The target was a cupredoxin domain-containing protein from Caldilineaceae, and the starting design was a helical minibinder of 85 residues.

Target sequence: MMRALWCVAALALLLTGCSDSPGALTVAMKDMHFRQGEVHVRAGQQVTLRVVNEDGYAHAFDIDAFAIHRPLVAHETAEIIFTPEAAGQYTFYCGSPGHVAAGMTGLLIVEE

Starting binder: DEEIIKELFENFVIWAFKAIKEARSQGYDLKSEEDRKILVQEARGYLEVKFKKAKEEEGFDDKELHKKLIKKWLKFFERLLKALA

Predicted complex (target, then binder):
Amino acid sequence: MMRALWCVAALALLLTGCSDSPGALTVAMKDMHFRQGEVHVRAGQQVTLRVVNEDGYAHAFDIDAFAIHRPLVAHETAEIIFTPEAAGQYTFYCGSPGHVAAGMTGLLIVEE
Amino acid sequence: DEEIIKELFENFVIWAFKAIKEARSQGYDLKSEEDRKILVQEARGYLEVKFKKAKEEEGFDDKELHKKLIKKWLKFFERLLKALA
Repeated sequence: MMRALWCVAALALLLTGCSDSPGALTVAMKDMHFRQGEVHVRAGQQVTLRVVNEDGYAHAFDIDAFAIHRPLVAHETAEIIFTPEAAGQYTFYCGSPGHVAAGMTGLLIVEE
Repeated sequence: DEEIIKELFENFVIWAFKAIKEARSQGYDLKSEEDRKILVQEARGYLEVKFKKAKEEEGFDDKELHKKLIKKWLKFFERLLKALA
């Protein structure tokens, strides 16, 4: 009986969880571009990026400064969670061959 | 028209050399048929995006010509990969 109550409590927590975090920042990929050319965040605060591949072929979301290298298959949505500690401007890009050359880059602007 | 086609091809050649450099730095082997096929697919994607943009922004909307040019330029790109292998 106690194990059944634990399973119900755990299931209820999963069922009450939101599918999306309020205030998550979206970065969408379409036609070898990021729809958002700049993303603004604050230093020392946890960031949740919702990265969306809108193309029918693979992309990646890469930020070298934070060791983020997340491949995305066609139409995948991913969440990327990190805490940028230092203010500054950091390039994000798609590392698929030729995509940087096609202009598939953007800026993460970390404000104080 | 002829000026749009010239610009699209020039930009494709510039892109191709940059893409090959990017691929080599990521460990792609141009001697590998499998790796060349992957790069040819990236070139197709690039060209489809650029011809779509030319249609939307310049009114270059000759569907049969677009197919012919893409096919021809992908053959050029595959020869380039093999020559650089």

The site combined the target's loop residues K30, D31, M32, Y57 and G95 to G98 with a helical stretch from H99 to A102. The binder faced it with helix 1, helix 2 and the loop between them. All structures and binding outcomes here were computed, and none was checked by experiment. Each design applied one or more swaps to the parent, meaning the best design up to that point, and was compared with it. Swaps always refer to binder residues.

The first design was Q26E. In helix 1, Q26 had hydrogen-bonded to the backbone of target G95. Against the parent, the variant lost on predicted affinity and was dropped. E26 only grazed G95 and P97. A glutamine amide can donate a hydrogen bond to a backbone carbonyl, whereas a charged glutamate cannot, which probably explained the loss.

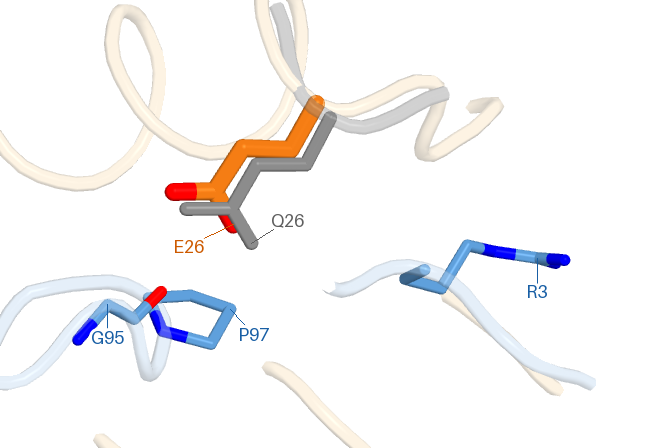
Q26E near target G95 and P97, with the old side chain in gray, the new one in orange and target residues in blue. The close-ups each come from a single predicted structure, whose polar contacts are dashed; the text goes by what most predictions agree on, which may be fewer bonds.

K53H changed a helix 2 lysine that had made no lasting contact with the target. Predicted binding was enhanced, and this design became the parent. H53 formed a hydrogen bond to target D31, which binder K52 already held in a salt bridge. The shorter, stiffer histidine may have presented a donor to that carboxylate more steadily than a flexible lysine.

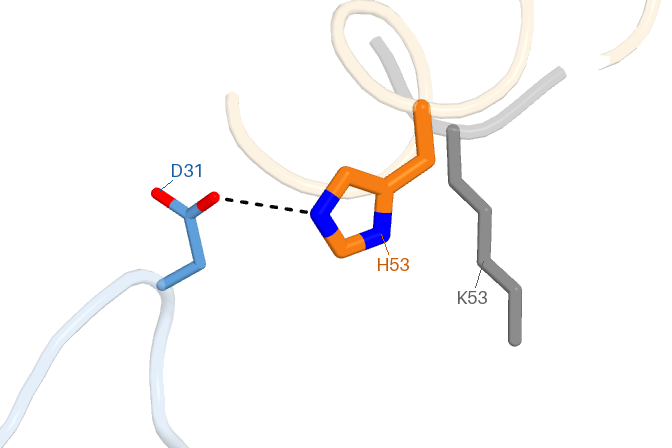
K53H beside target D31.

Y28I replaced the loop tyrosine that had rested against target P97. With it introduced, the predicted verdict was a large impairment, and the parent stayed. I28 still touched P97, but helix 1 sat differently: W15 lost target A102, while E22 gave up its packing on G98 and its bond to the A101 backbone and met P97 instead. Aromatic rings stack well on proline, and the tyrosine may have helped set the pose in a way that a branched side chain could not.

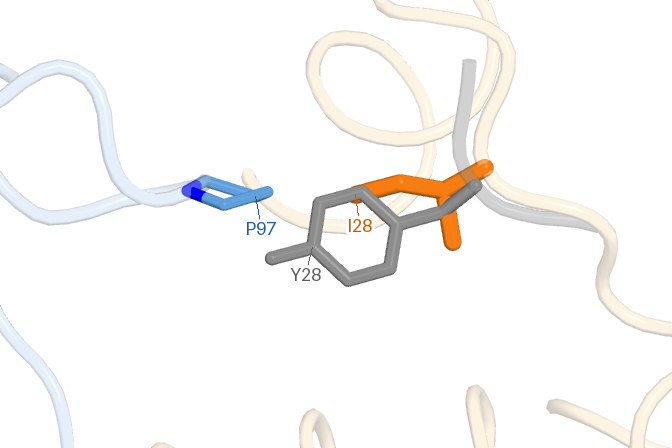
Y28I at target P97, with the old binder laid onto the new pose.

Q26E was then tried on the parent carrying H53, again replacing the glutamine bonded to the backbone of target G95. The variant gave a predicted affinity loss and was set aside. E26 once more only brushed G95 and P97, and added packing of binder E22 on A101 did not make up for it. The repeat supported the idea that this position needed a donor.

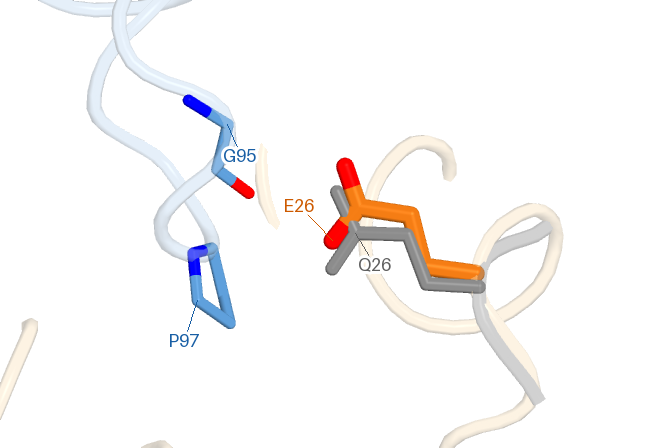
Q26E near target G95 and P97.

E22D+Y46W altered both interface helices. E22 had bonded to the backbone of target G98 and A101 and packed on G98, while Y46 had lain against M32 and A102. The variant lost heavily to the parent on predicted affinity and was discarded. D22 kept the G98 bond and touched P97, but no longer reached A101. W46 retained only M32, and binder W15 also lost A102. A shorter acid and a bulkier ring could each have spoiled the fit along the target helix, and their effects could not be separated.

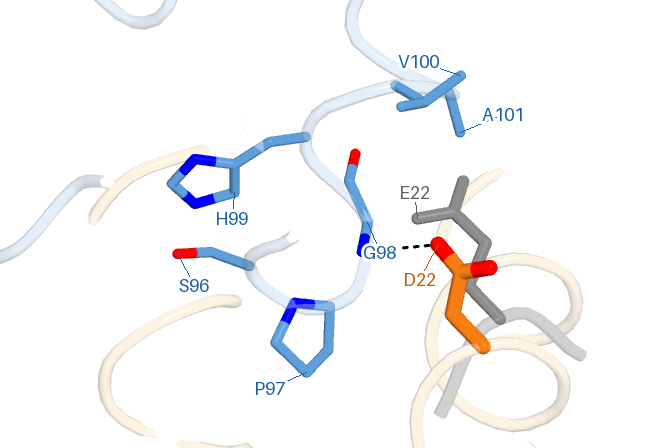
E22D beside the target stretch from S96 to A101.

A23V enlarged a helix 1 alanine that had only just reached target P97 in the parent. Modelled binding was enhanced, so V23 was carried forward with H53. The valine packed on P97, as did binder E42, although L39 lost that contact. H53 also gained packing on D31. The extra methyl groups probably filled a little space beside the nonpolar proline ring.

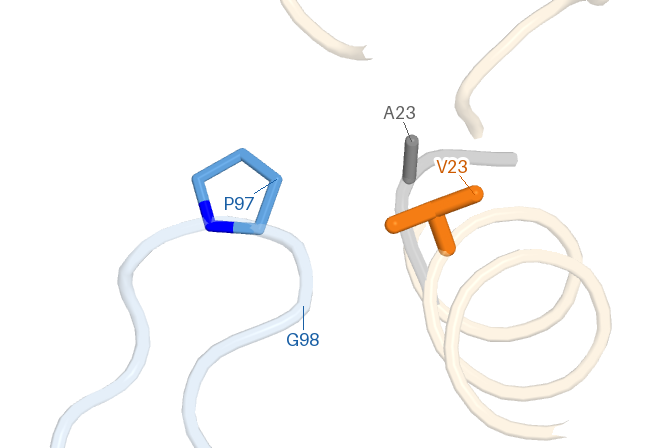
A23V next to target P97 and G98.

V49R replaced a helix 2 valine that had sat against target D31. The predicted verdict for binding was a severe impairment, and the swap was not kept. Arginine might seem a natural partner for aspartate, but R49 made no salt bridge and lay on M32 instead, while binder Y46 lost both M32 and A102. The long side chain appeared to crowd out its neighbor. K52 no longer sat close to the like-charged target K30, but that relief was evidently too little.

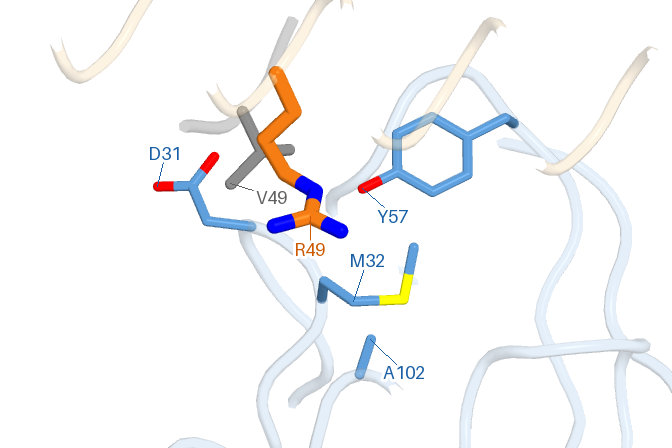
V49R among target D31, M32, Y57 and A102.

W15Y exchanged a helix 1 tryptophan that had covered target G98, A101 and A102 and hydrogen-bonded to the G98 backbone. The variant came out at about parity in predicted affinity, so the parent kept W15. Y15 packed on the same residues without the hydrogen bond. This suggested that laying an aromatic face over these small residues mattered more than the bond did.

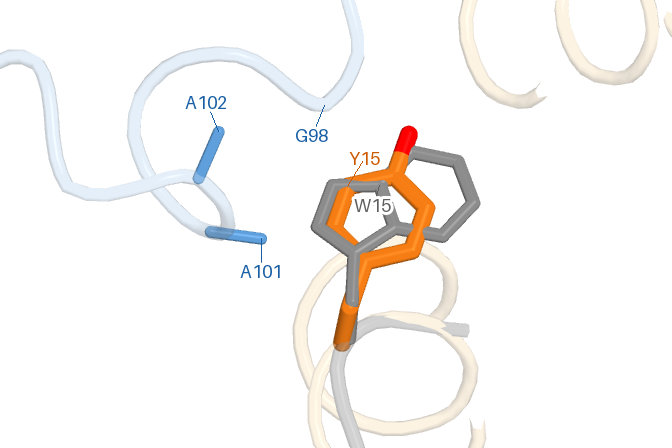
W15Y over target G98, A101 and A102.

V23L+Y28H changed a helix 1 residue and a loop residue that had both packed on target P97. Against the parent, the variant lost badly on predicted affinity and was dropped. L23 still met P97, but H28 had no stable contact. Binder E42 also lost its packing on P97, and H53 its packing on D31. Losing the tyrosine was a plausible cause, given Y28I, though leucine may also have been too large for position 23.

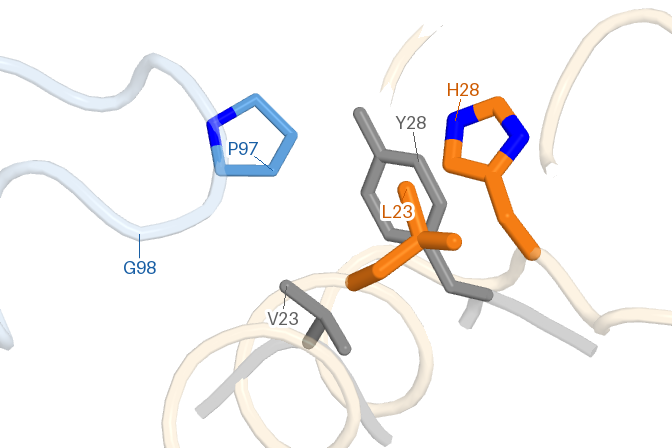
V23L+Y28H around target P97 and G98.

E42I replaced the helix 2 glutamate that had packed on target P97 and hydrogen-bonded to H99. Predicted binding was sharply diminished, and the parent stood. I42 kept the P97 contact but could not bond to the histidine, and binder W15 lost its packing on G98. Nonpolar contact alone seemed a poor substitute for a polar partner to H99.

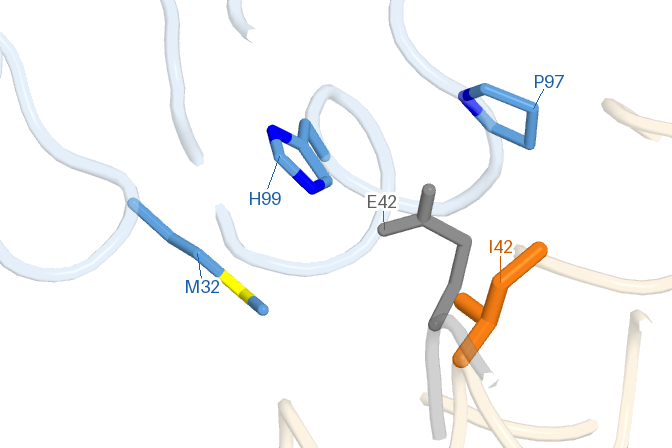
E42I near target M32, P97 and H99.

R79N fell in helix 3, where R79 had no persistent contact with the target. The predicted verdict was essentially no change, and the swap was not adopted. N79 made no such contact either, as expected for a position away from the interface.

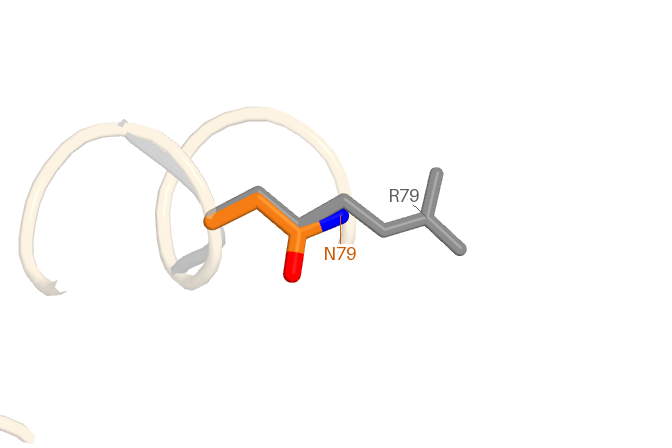
R79N, with no target residue close enough to be drawn.

Y28M+V49A replaced the loop tyrosine on target P97 and the helix 2 valine on D31. The variant gave a large predicted affinity loss and was discarded. M28 and A49 still touched those same residues, but binder H53 lost both its bond to D31 and its packing there. K52 gained packing on D31, while binder E56 came close to that aspartate, setting one negative charge near another. The missing ring, the smaller side chain at 49, or both may have disturbed the arrangement.

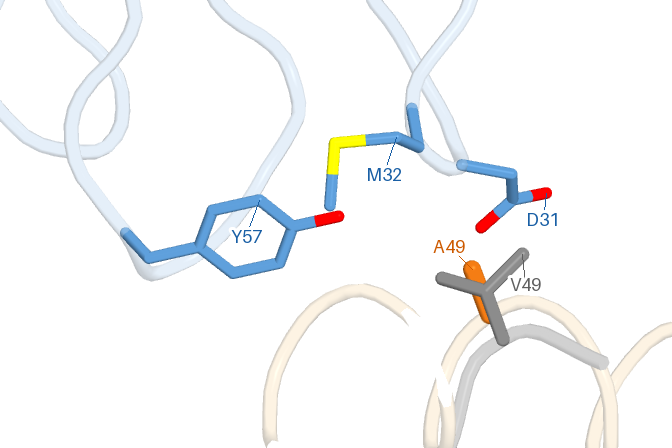
V49A near target D31, M32 and Y57.

I38T+V49Y was confined to helix 2, where I38 had skimmed target P97 and V49 had packed on D31. Against the parent, the variant lost by a wide margin on predicted affinity and was not kept. T38 made no lasting contact. Y49 spread over D31, M32 and H33 and hydrogen-bonded to H33, but binder Y46 lost M32 and H53 lost its hold on D31. As with arginine, a large side chain at 49 seemed to gain contacts at its neighbors' expense, although I38T may have contributed.

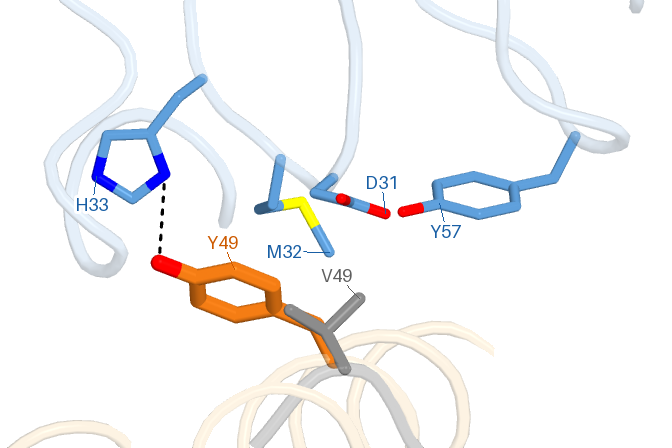
V49Y among target D31, M32, H33 and Y57.

Y46F+K52Y also lay in helix 2. Y46 had packed on target M32 and A102, and K52 had formed a salt bridge with D31 while sitting near K30. Computed binding was greatly diminished, and the parent stayed. F46 preserved the tyrosine's packing, whereas Y52 had no steady partner on the target. The lost salt bridge was the likelier cause, though a role for the hydroxyl of Y46 could not be excluded.

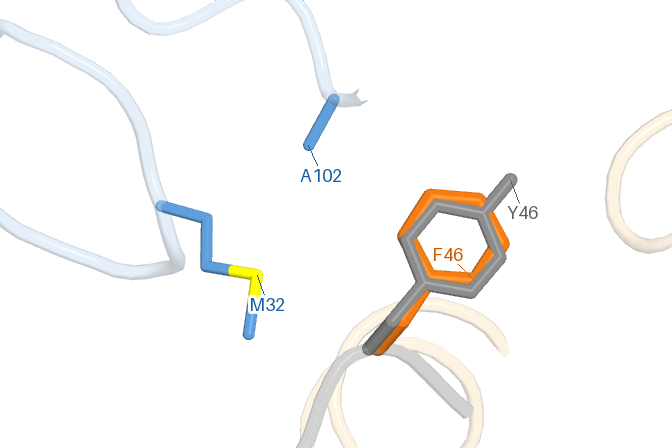
Y46F against target M32 and A102.

K63E reversed the charge of a helix 3 residue that had made no stable target contact. The predicted verdict was no real change, so the parent kept K63. E63 likewise stayed clear of the target, and its charge was presumably too distant to matter.

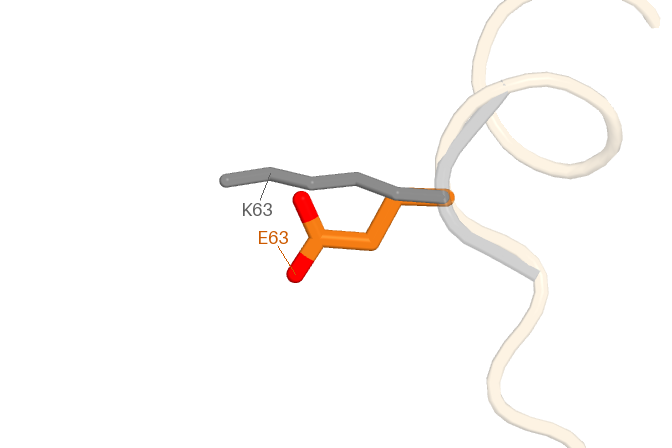
K63E, with no target residue within drawing range.

G45I+H66I paired swaps in helices 2 and 3. G45 had scarcely touched target M32, and H66 had made no lasting target contact. The variant gave a predicted affinity gain and became the parent, with both swaps added to V23 and H53. I45 packed on M32 and Y57, while I66 stayed off the interface. Filling the gap over a methionine and an aromatic ring was the likely benefit, and replacing glycine may also have steadied the helix. Neither swap was tested alone, so an indirect effect of I66 remained possible.

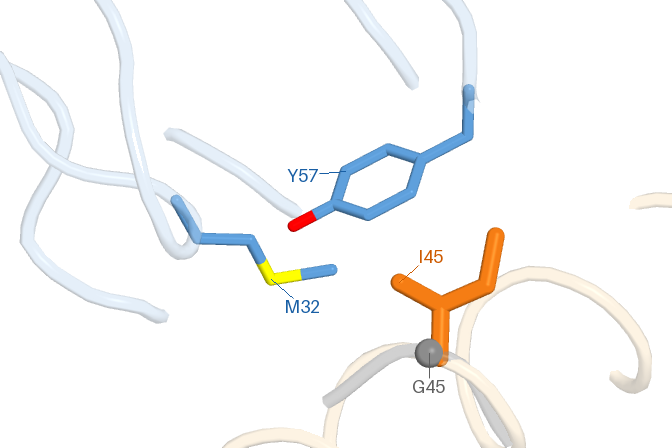
G45I beside target M32 and Y57.

K18Y+E22P altered helix 1. K18 had packed on target A101, and E22 had bonded to the G98 and A101 backbone while packing on G98 and V100. Against the parent, the variant lost heavily on predicted affinity and was dropped. Y18 hardly reached A101, and P22 made no steady contact. Binder L39 regained P97, but V23 lost it, Y46 lost M32, and H53 lost its bond to D31. Proline removed the glutamate's bonds and probably distorted the helix, though the share due to K18Y was unknown.

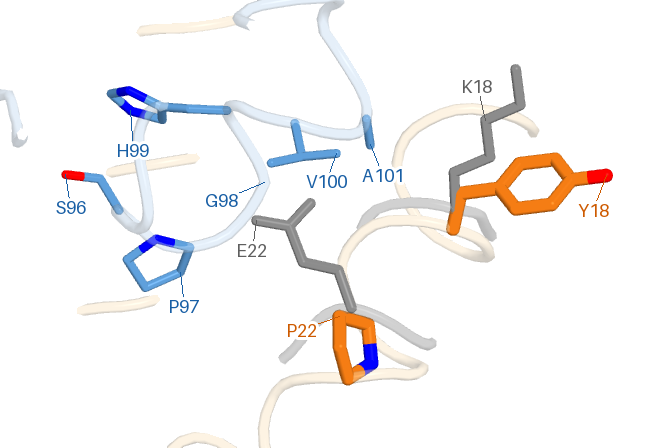
K18Y+E22P along the target stretch from S96 to A101.

The best design overall was A23V+G45I+K53H+H66I. It was predicted to bind far better than the starting design, and its interface was modelled with confidence.

Final binder: DEEIIKELFENFVIWAFKAIKEVRSQGYDLKSEEDRKILVQEARIYLEVKFKHAKEEEGFDDKELIKKLIKKWLKFFERLLKALA

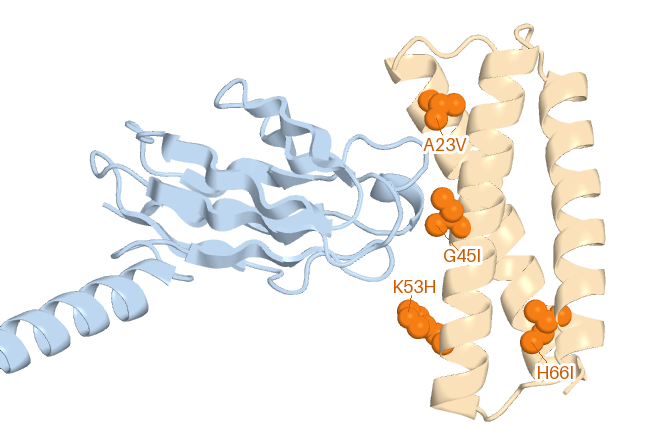
The final complex, with the target in pale blue, the binder in pale orange and the side chains that differ from the start as orange spheres.

Along the target's G95 to A102 stretch, the predictions favored close packing combined with specific polar partners. P97 was best served by valine at binder position 23 and tyrosine at 28, and every design that replaced Y28 fared far worse. The small residues G98, A101 and A102 accepted either tryptophan or tyrosine at 15. The preferred polar groups were a glutamine donor at 26 for the G95 backbone and a glutamate at 42 for H99. E22, reaching the G98 and A101 backbone, and K18, lying on A101, also stayed, though they were only changed alongside other swaps.

Around target D31 and M32, the predictions favored lysine at 52 and histidine at 53 to engage the aspartate, with a compact valine at 49. Isoleucine at 45 and tyrosine at 46 covered M32 and extended to Y57 and A102, respectively. The tested helix 3 positions 63 and 79 made little difference. The predictions argued against an acid at 26, a nonpolar residue at 42 and long or bulky side chains at 49. With less certainty, because those swaps came in pairs, they also argued against shrinking 49, enlarging 46, removing the charge at 52, and placing aspartate or proline at 22.